A glutamine in a loop of cytochrome c from Sphingomonadales is the most distinctive residue of the site studied here. Its side-chain amide can both donate and accept hydrogen bonds, and it lies near a patch of nonpolar residues. All structures and binding effects described here come from computation, not from measurement.

The target sequence is: MKKMLILAALVGLTASPAQAEHWDVIGTKLKDTCPIGKYMAIVKDFNQWGRSYGYTATILTPIQDQDQTMFWWIGKTENAAKFGAAWDAWRDGLSDPNSTPAKLQARFADCATNHSRSGYDAW

The starting design, a 64-residue minibinder, is: MNEYKISKQQLVDRVNFLILMHKGEGKTDISAEAVREYVSILLEDNGHEQYREEIEELLAQLEE

Computed backbone of the complex, before any changes:
Amino acid sequence: MKKMLILAALVGLTASPAQAEHWDVIGTKLKDTCPIGKYMAIVKDFNQWGRSYGYTATILTPIQDQDQTMFWWIGKTENAAKFGAAWDAWRDGLSDPNSTPAKLQARFADCATNHSRSGYDAW
Amino acid sequence: MNEYKISKQQLVDRVNFLILMHKGEGKTDISAEAVREYVSILLEDNGHEQYREEIEELLAQLEE
């Protein structure tokens, strides 16, 4: 008896109107005291936290760019609502200095400065 | 120094990072050929051609 065939039909019922993947794009410059490996370790720990909220960051390190000093943080969620939930969880956590968000924020601030933030629909 | 380009030390850090990615420190396999190509572009784009021989010594690690 294969209950998975019935659940496959239910998976079809979860199809909703098309929603664009949301891209949370942050321009970041690393401080002179923060080598790339240190920054990427913080990103790895952030992604461990973000997984629970469907938010995953990929870092673009420039190979060819008119501004070689800028790293690009590409945070992706399934849609804008998922981004909003992740952002709310992050900001709520920042009020508690012992929270994972607050500790990560302190580590990021020690290592880099953010220069821009933009949200996009990706088609 | 051009405010949009990285220093020699930052270039070295970027090259070492690419070597680590080739050695499997990342989730994506990057070939030694791709690393050499990306480093050549980095040298040109940052105006650091004078360091090419020194950087090639770092790239010797790709043969390990």
């Amino acid at each position: 008896m294969k209950k998975m065939l019935i659940l496959a039909a239910l998976v079809g019922l979860t199809a909703s109107p098309a929603q664009a993947e949301h891209w949370d794009v942050i321009g970041t410059k690393l401080k002179d005291t923060c080598p790339i490996g240190k920054y990427m370790a913080i990103v790895k720990d952030f992604n461990q936290w973000g997984r629970s909220y469907g938010y995953t960051a990929t870092i673009l390190t420039p190979i060819q760019d008119q501004d070689q000093t800028m790293f690009w943080w590409i945070g992706k969620t399934e849609n804008a609502a998922k981004f909003g939930a992740a952002w709310d969880a992050w900001r709520d956590g920042l009020s508690d200095p012992n929270s994972t968000p607050a500790k990560l924020q302190a580590r990021f601030a020690d290592c880099a400065t953010n220069h821009s933030r933009s949200g996009y629909d990706a088609w | 120094m051009n405010e949009y380009k990285i220093s020699k030390q930052q270039l070295v850090d970027r090259v070492n990072f690419l070597i680590l990615m080739h050695k499997g420190e990342g989730k994506t396999d990057i070939s030694a050929e791709a690393v050499r190509e990306y480093v050549s572009i980095l040298l040109e784009d940052n105006g650091h051609e004078q360091y090419r021989e020194e950087i090639e010594e770092l790239l010797a690690q790709l043969e390990e």

That glutamine is target Q68, part of a loop running from P62 to T69. The site also includes P35, helical residues I36 and M40, and strand residue F71. The binder meets it with an N-terminal loop and its first two helices. Each variant is built on the best design so far, called the reference, and compared with it. Substitutions always refer to the binder.

## Variant 1: positions 5 and 6

The predicted binding call for K5→N + I6→L is a large loss. In the reference's N-terminal loop, K5 hydrogen-bonds to the backbone of target D65 and lies against Q68, while I6 rests on Q68 and T69. Asparagine has less reach than lysine, and leucine branches at a different carbon from isoleucine, so either could loosen the loop. The variant cannot be placed reliably on the target, leaving no new contacts to inspect.

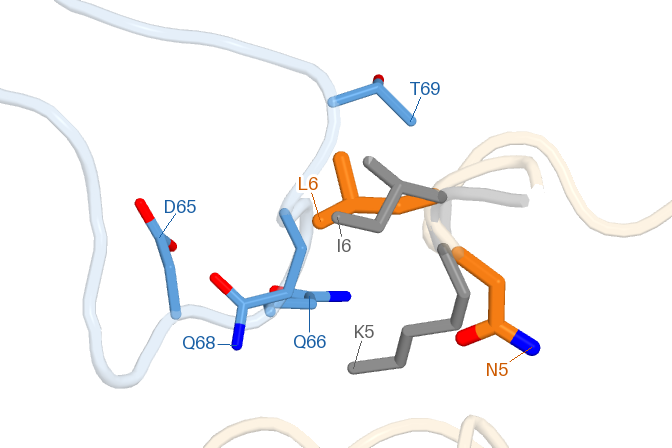
K5→N + I6→L near target D65, Q66, Q68 and T69, with old side chains gray, new ones orange and target residues blue. These views use one predicted model apiece and draw its polar contacts as dashes; a bond that most other predictions lack is treated as absent in the text.

## Variant 2: positions 3 and 41

When E3→D + I41→F is introduced, predicted binding is greatly weakened. Binder E3 only grazes target T69, whereas I41, on helix 2, sits against I63 and Q64. A rigid aromatic ring may not fit where isoleucine does, but the variant has no dependable binding geometry with which to check this.

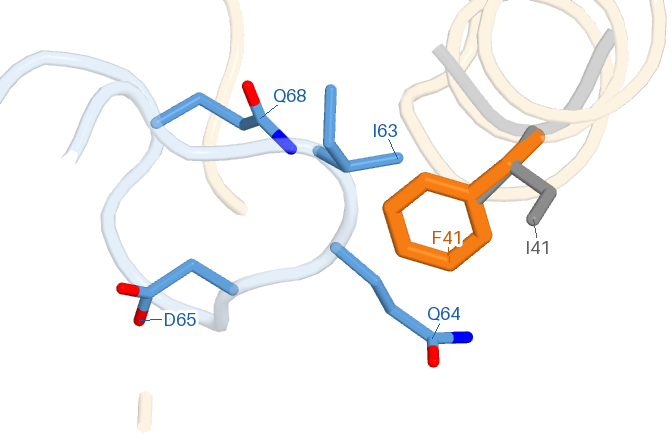
I41→F, laid onto the earlier design's pose, beside target I63, Q64, D65 and Q68.

## Variant 3: positions 14 and 38

R14→M + Y38→D strongly disfavors binding in the model. From helix 1, binder R14 lies against target I36, P62 and F71 and hydrogen-bonds to the P62 and Q68 backbones and the Q68 side chain. Methionine keeps a long nonpolar chain but cannot donate those bonds. Aspartate at 38 also brings a charge to where tyrosine covered target I63. Either could explain why no convincing complex forms.

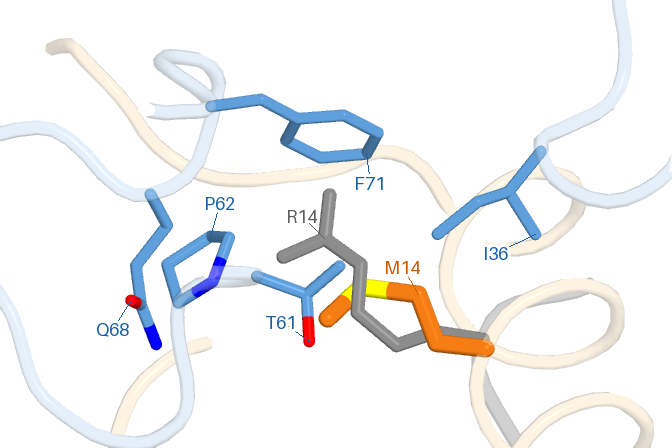
R14→M among target I36, T61, P62, Q68 and F71.

## Variant 4: positions 18 and 41

Relative to the reference, L18→N + I41→K is predicted to weaken the association sharply. Binder L18 brushes target I63, and I41 presses on it. Both become polar, and the binder's placement becomes uncertain. Losing nonpolar cover for I63 is a plausible cause, as is disturbed packing within the binder.

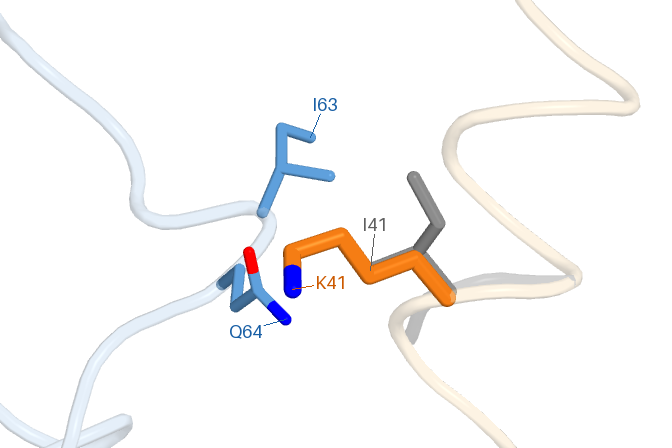
I41→K, laid onto the earlier design's pose, beside target I63 and Q64.

## Variant 5: positions 18 and 45

With L18→A + D45→N, predicted binding goes far down. Binder D45, on helix 2, touches target Q64 and hydrogen-bonds to the D65 backbone and to Q68. Asparagine is similar in size but trades an accepting oxygen for a donating amide group, which may not suit those partners. Alanine at 18 could also leave a gap. No reliable complex emerges to distinguish these explanations.

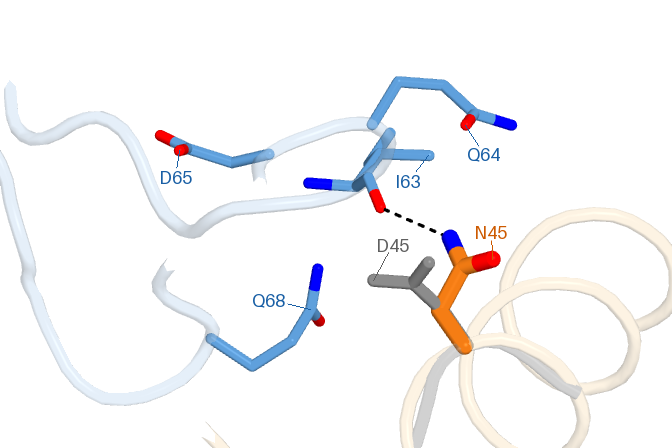
D45→N beside target I63, Q64, D65 and Q68.

## Variant 6: positions 17 and 45

F17→D + D45→S, compared with the reference, produces much looser predicted binding. Binder F17, on helix 1, covers target I36 and M40, a greasy surface that offers aspartate no compensation for shedding water. Serine at 45 is probably too short to keep aspartate's hydrogen bonds. Both sides of the interface change at once, and the model finds no secure fit.

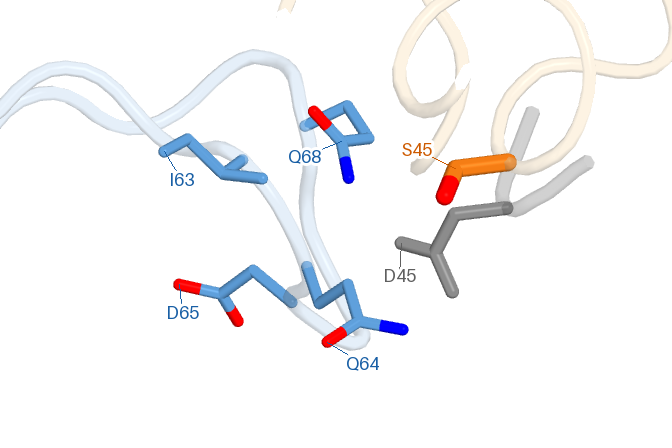
D45→S beside target I63, Q64, D65 and Q68.

## Variant 7: positions 14 and 42

For R14→F + L42→Y, the computed call is a large loss. Phenylalanine, like methionine earlier, cannot supply arginine's hydrogen bonds to target P62 and Q68. Tyrosine adds bulk where binder L42 meets target I63. The binding geometry is again unresolved. Both losses involving R14 are consistent with a need for its polar tip, though neither isolates it.

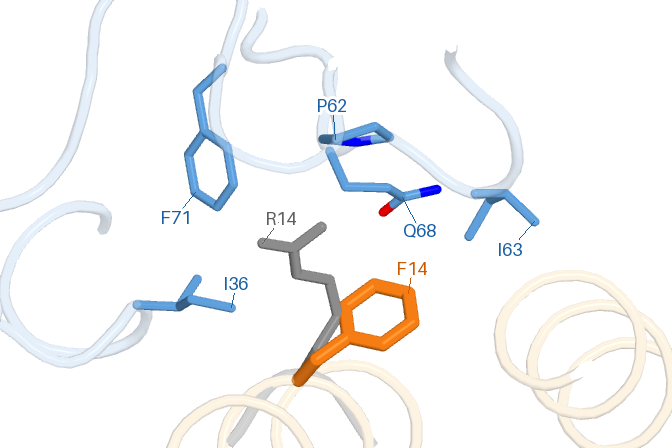
R14→F, laid onto the earlier design's pose, among target I36, P62, I63, Q68 and F71.

## Variant 8: positions 41 and 48

Once I41→M + H48→L enters the reference, modelled binding is much weaker. Binder H48, on helix 3, has no lasting target contact, so suspicion falls on I41 and its fit against target I63 and Q64. Methionine is nonpolar but flexible and unbranched, and the variant finds no well-defined position. Aromatic, charged and flexible replacements at 41 have all accompanied losses, suggesting that shape matters.

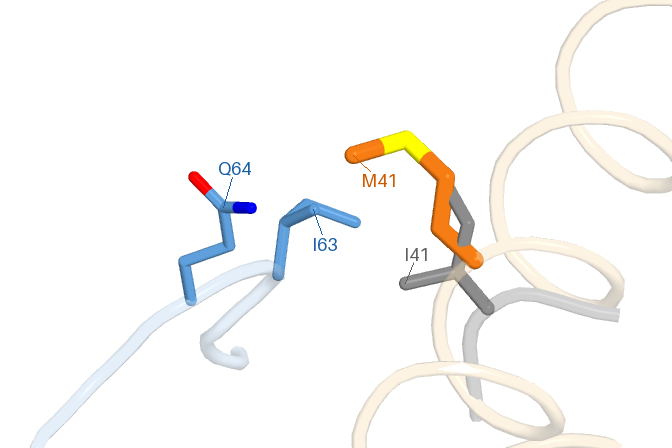
I41→M beside target I63 and Q64.

## Variant 9: positions 13 and 17

D13→T + F17→W is predicted to disfavor binding heavily. Binder D13 lies against target P35 and I36 and hydrogen-bonds to the I36 backbone, a bond that uncharged, shorter threonine may not keep. Tryptophan may be too large for F17's place on I36 and M40. Without a trustworthy complex, both remain inferences.

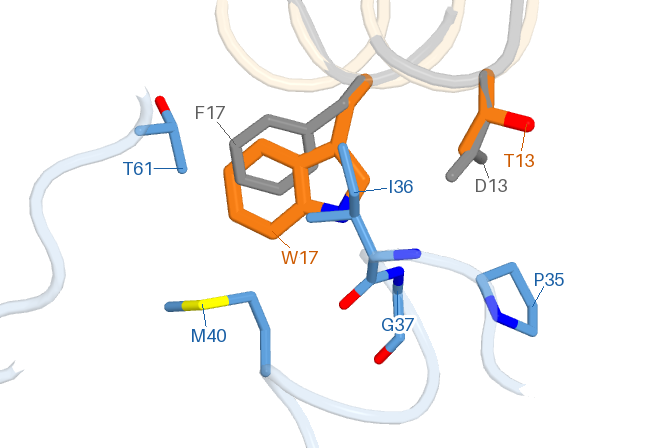
D13→T + F17→W, laid onto the earlier design's pose, near target P35, I36, G37, M40 and T61.

## Variant 10: positions 27 and 37

Against the reference, K27→E + E37→V strengthens the predicted association. Neither position, 27 in a loop or 37 on helix 2, holds a steady target contact before or after, and binder N46 actually loses its hydrogen bond to target Q68. The contacts do not explain the gain. Both substitutions carry forward into the new reference.

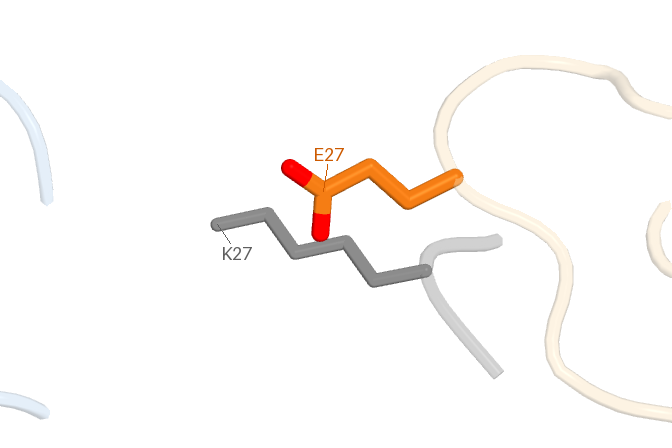
K27→E, with no target residue close enough to draw.

## Variant 11: positions 13 and 38

With D13→M + Y38→W, predicted binding goes down. Methionine gives up aspartate's contact with target P35 and its hydrogen bond to the I36 backbone, and only skims I36. Tryptophan at 38 still rests on target I63, as tyrosine did. The lost backbone bond is the more visible explanation, although the pairing prevents a firm assignment. The reference stands.

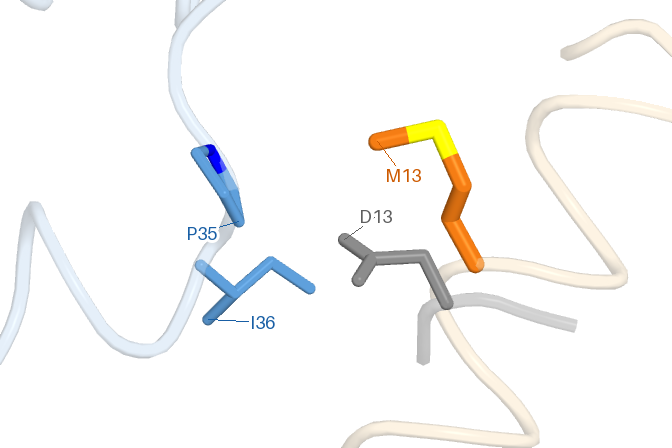
D13→M beside target P35 and I36.

## Variant 12: positions 6 and 17

I6→H + F17→Y produces far looser computed binding than the reference. Histidine puts a polar ring where binder I6 meets target Q68 and T69. Tyrosine adds a hydroxyl that may find neither room nor a partner near target I36 and M40. The variant has no credible docked arrangement, as with the earlier changes at either position.

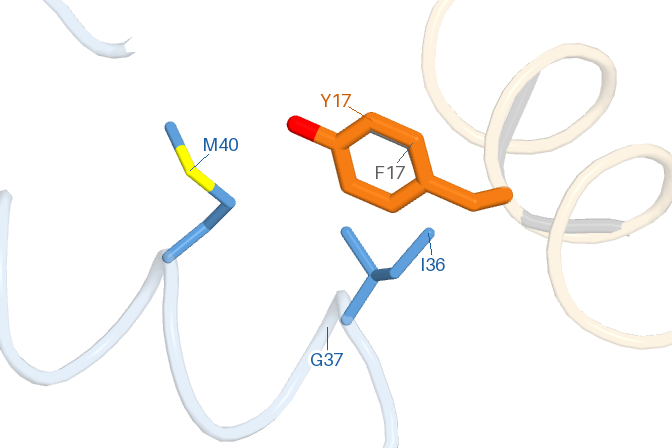
F17→Y, laid onto the earlier design's pose, beside target I36, G37 and M40.

## Variant 13: positions 30 and 38

The predicted call for I30→L + Y38→K is a gain. Loop position 30 stays off the target. Lysine at 38 keeps the contact with target I63, presumably through its nonpolar stem, so a ring appears unnecessary. Its charge might suit the nearby acidic target loop, but no salt bridge is seen. Elsewhere, binder N46 regains its bond to Q68, while K5 lets go of D65 and Q68. Neither substitution can take sole credit, and both join the reference.

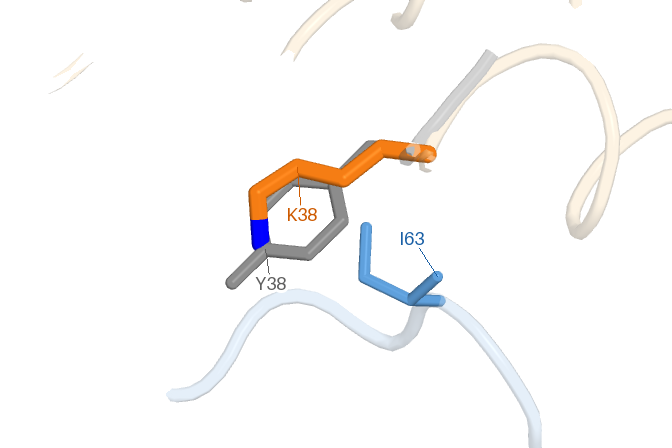
Y38→K beside target I63.

## Variant 14: positions 4 and 9

When Y4→N + Q9→P is introduced, predicted binding improves. Like tyrosine, binder N4 lies against target D67 and forms a backbone-to-backbone hydrogen bond with Q68, which needs no particular side chain. Position 9 makes no steady target contact either way. Proline might steady the beginning of helix 1, but the unchanged contacts leave the gain unexplained. This variant becomes the reference.

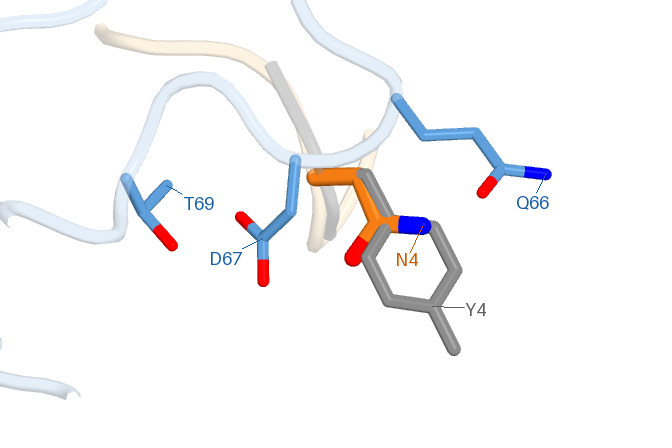
Y4→N near target Q66, D67 and T69.

## Variant 15: positions 7 and 16

S7→T + N16→S has a neutral influence on predicted binding. Neither loop position 7 nor position 16 on helix 1 engages the target steadily, before or after. Exchanging small polar residues here appears tolerated, and the reference is kept.

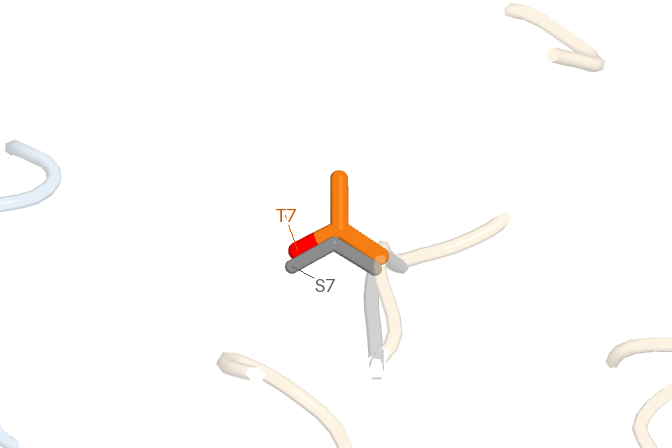
S7→T, with no target residue within drawing range.

## Variant 16: positions 7 and 60

Relative to the reference, S7→T + A60→K does not appreciably alter the predicted association. Threonine again stays clear of the target, and the added charge on helix 3 finds no target partner. Neither substitution is retained.

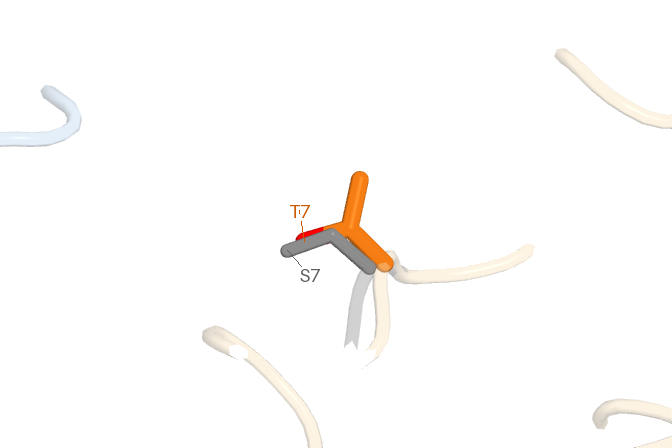
S7→T, again with no target residue near enough to show.

## Variant 17: positions 39 and 48

With V39→A + H48→L, predicted binding stays about the same. Neither position has a persistent target contact in either design. Binder K5 recovers its contacts with target D65 and Q68 without evident benefit. The tolerance of H48→L here also points toward I41→M as the problem in variant 8, although the background differs. The reference is unchanged.

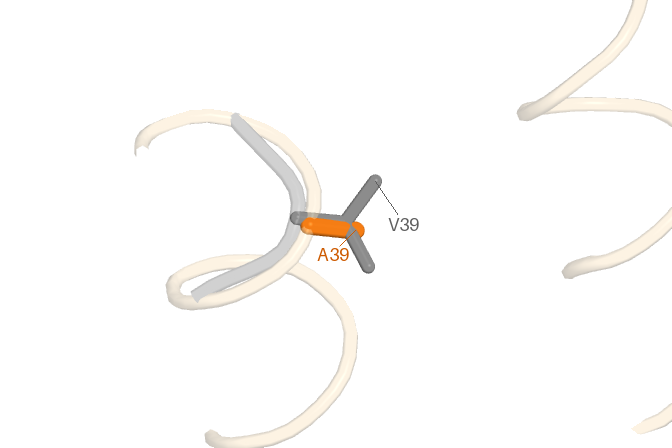
V39→A, with no target residue close enough to appear.

## What the target wants

The best design is variant 14, which carries Y4→N + Q9→P + K27→E + I30→L + E37→V + Y38→K. It has a confidently modelled interface and is predicted to bind far better than the starting design.

Its sequence is: MNENKISKPQLVDRVNFLILMHKGEGETDLSAEAVRVKVSILLEDNGHEQYREEIEELLAQLEE

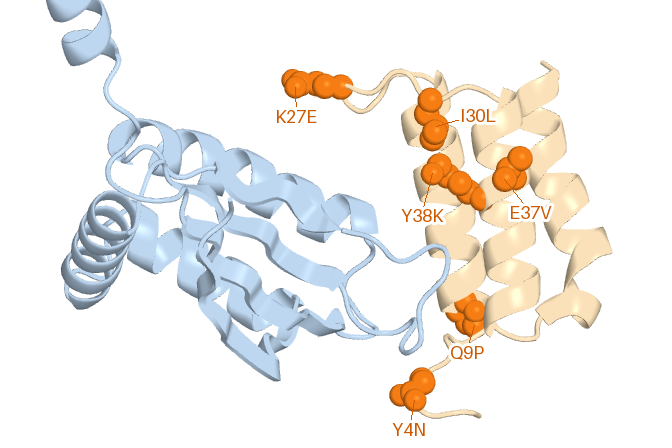
The final complex, with the target pale blue, the binder pale orange and side chains that differ from the start as orange spheres.

Because every variant pairs substitutions, lessons about single positions are inferences. The predictions favor keeping the polar network around target Q68: binder R14 and D45, which also reach the target backbone, supported by N46 and the backbone of residue 4. They likewise favor aspartate at binder position 13 to hydrogen-bond to the backbone of target I36.

Around that network, they favor closely fitting nonpolar side chains: binder F17 on target I36 and M40, I41 and L42 on I63, and I6 against Q68 and T69. There is more freedom at binder positions 4 and 38, where asparagine and lysine preserve the contacts that tyrosines made. The K5 contacts appear dispensable.

The predictions argue against removing the charged hydrogen-bonding groups at 13, 14 and 45, making L18 smaller or polar, or changing the shape or polarity of 6, 17, 41 and 42. The predicted gains come from leaving that core intact and varying its edges and positions away from the target.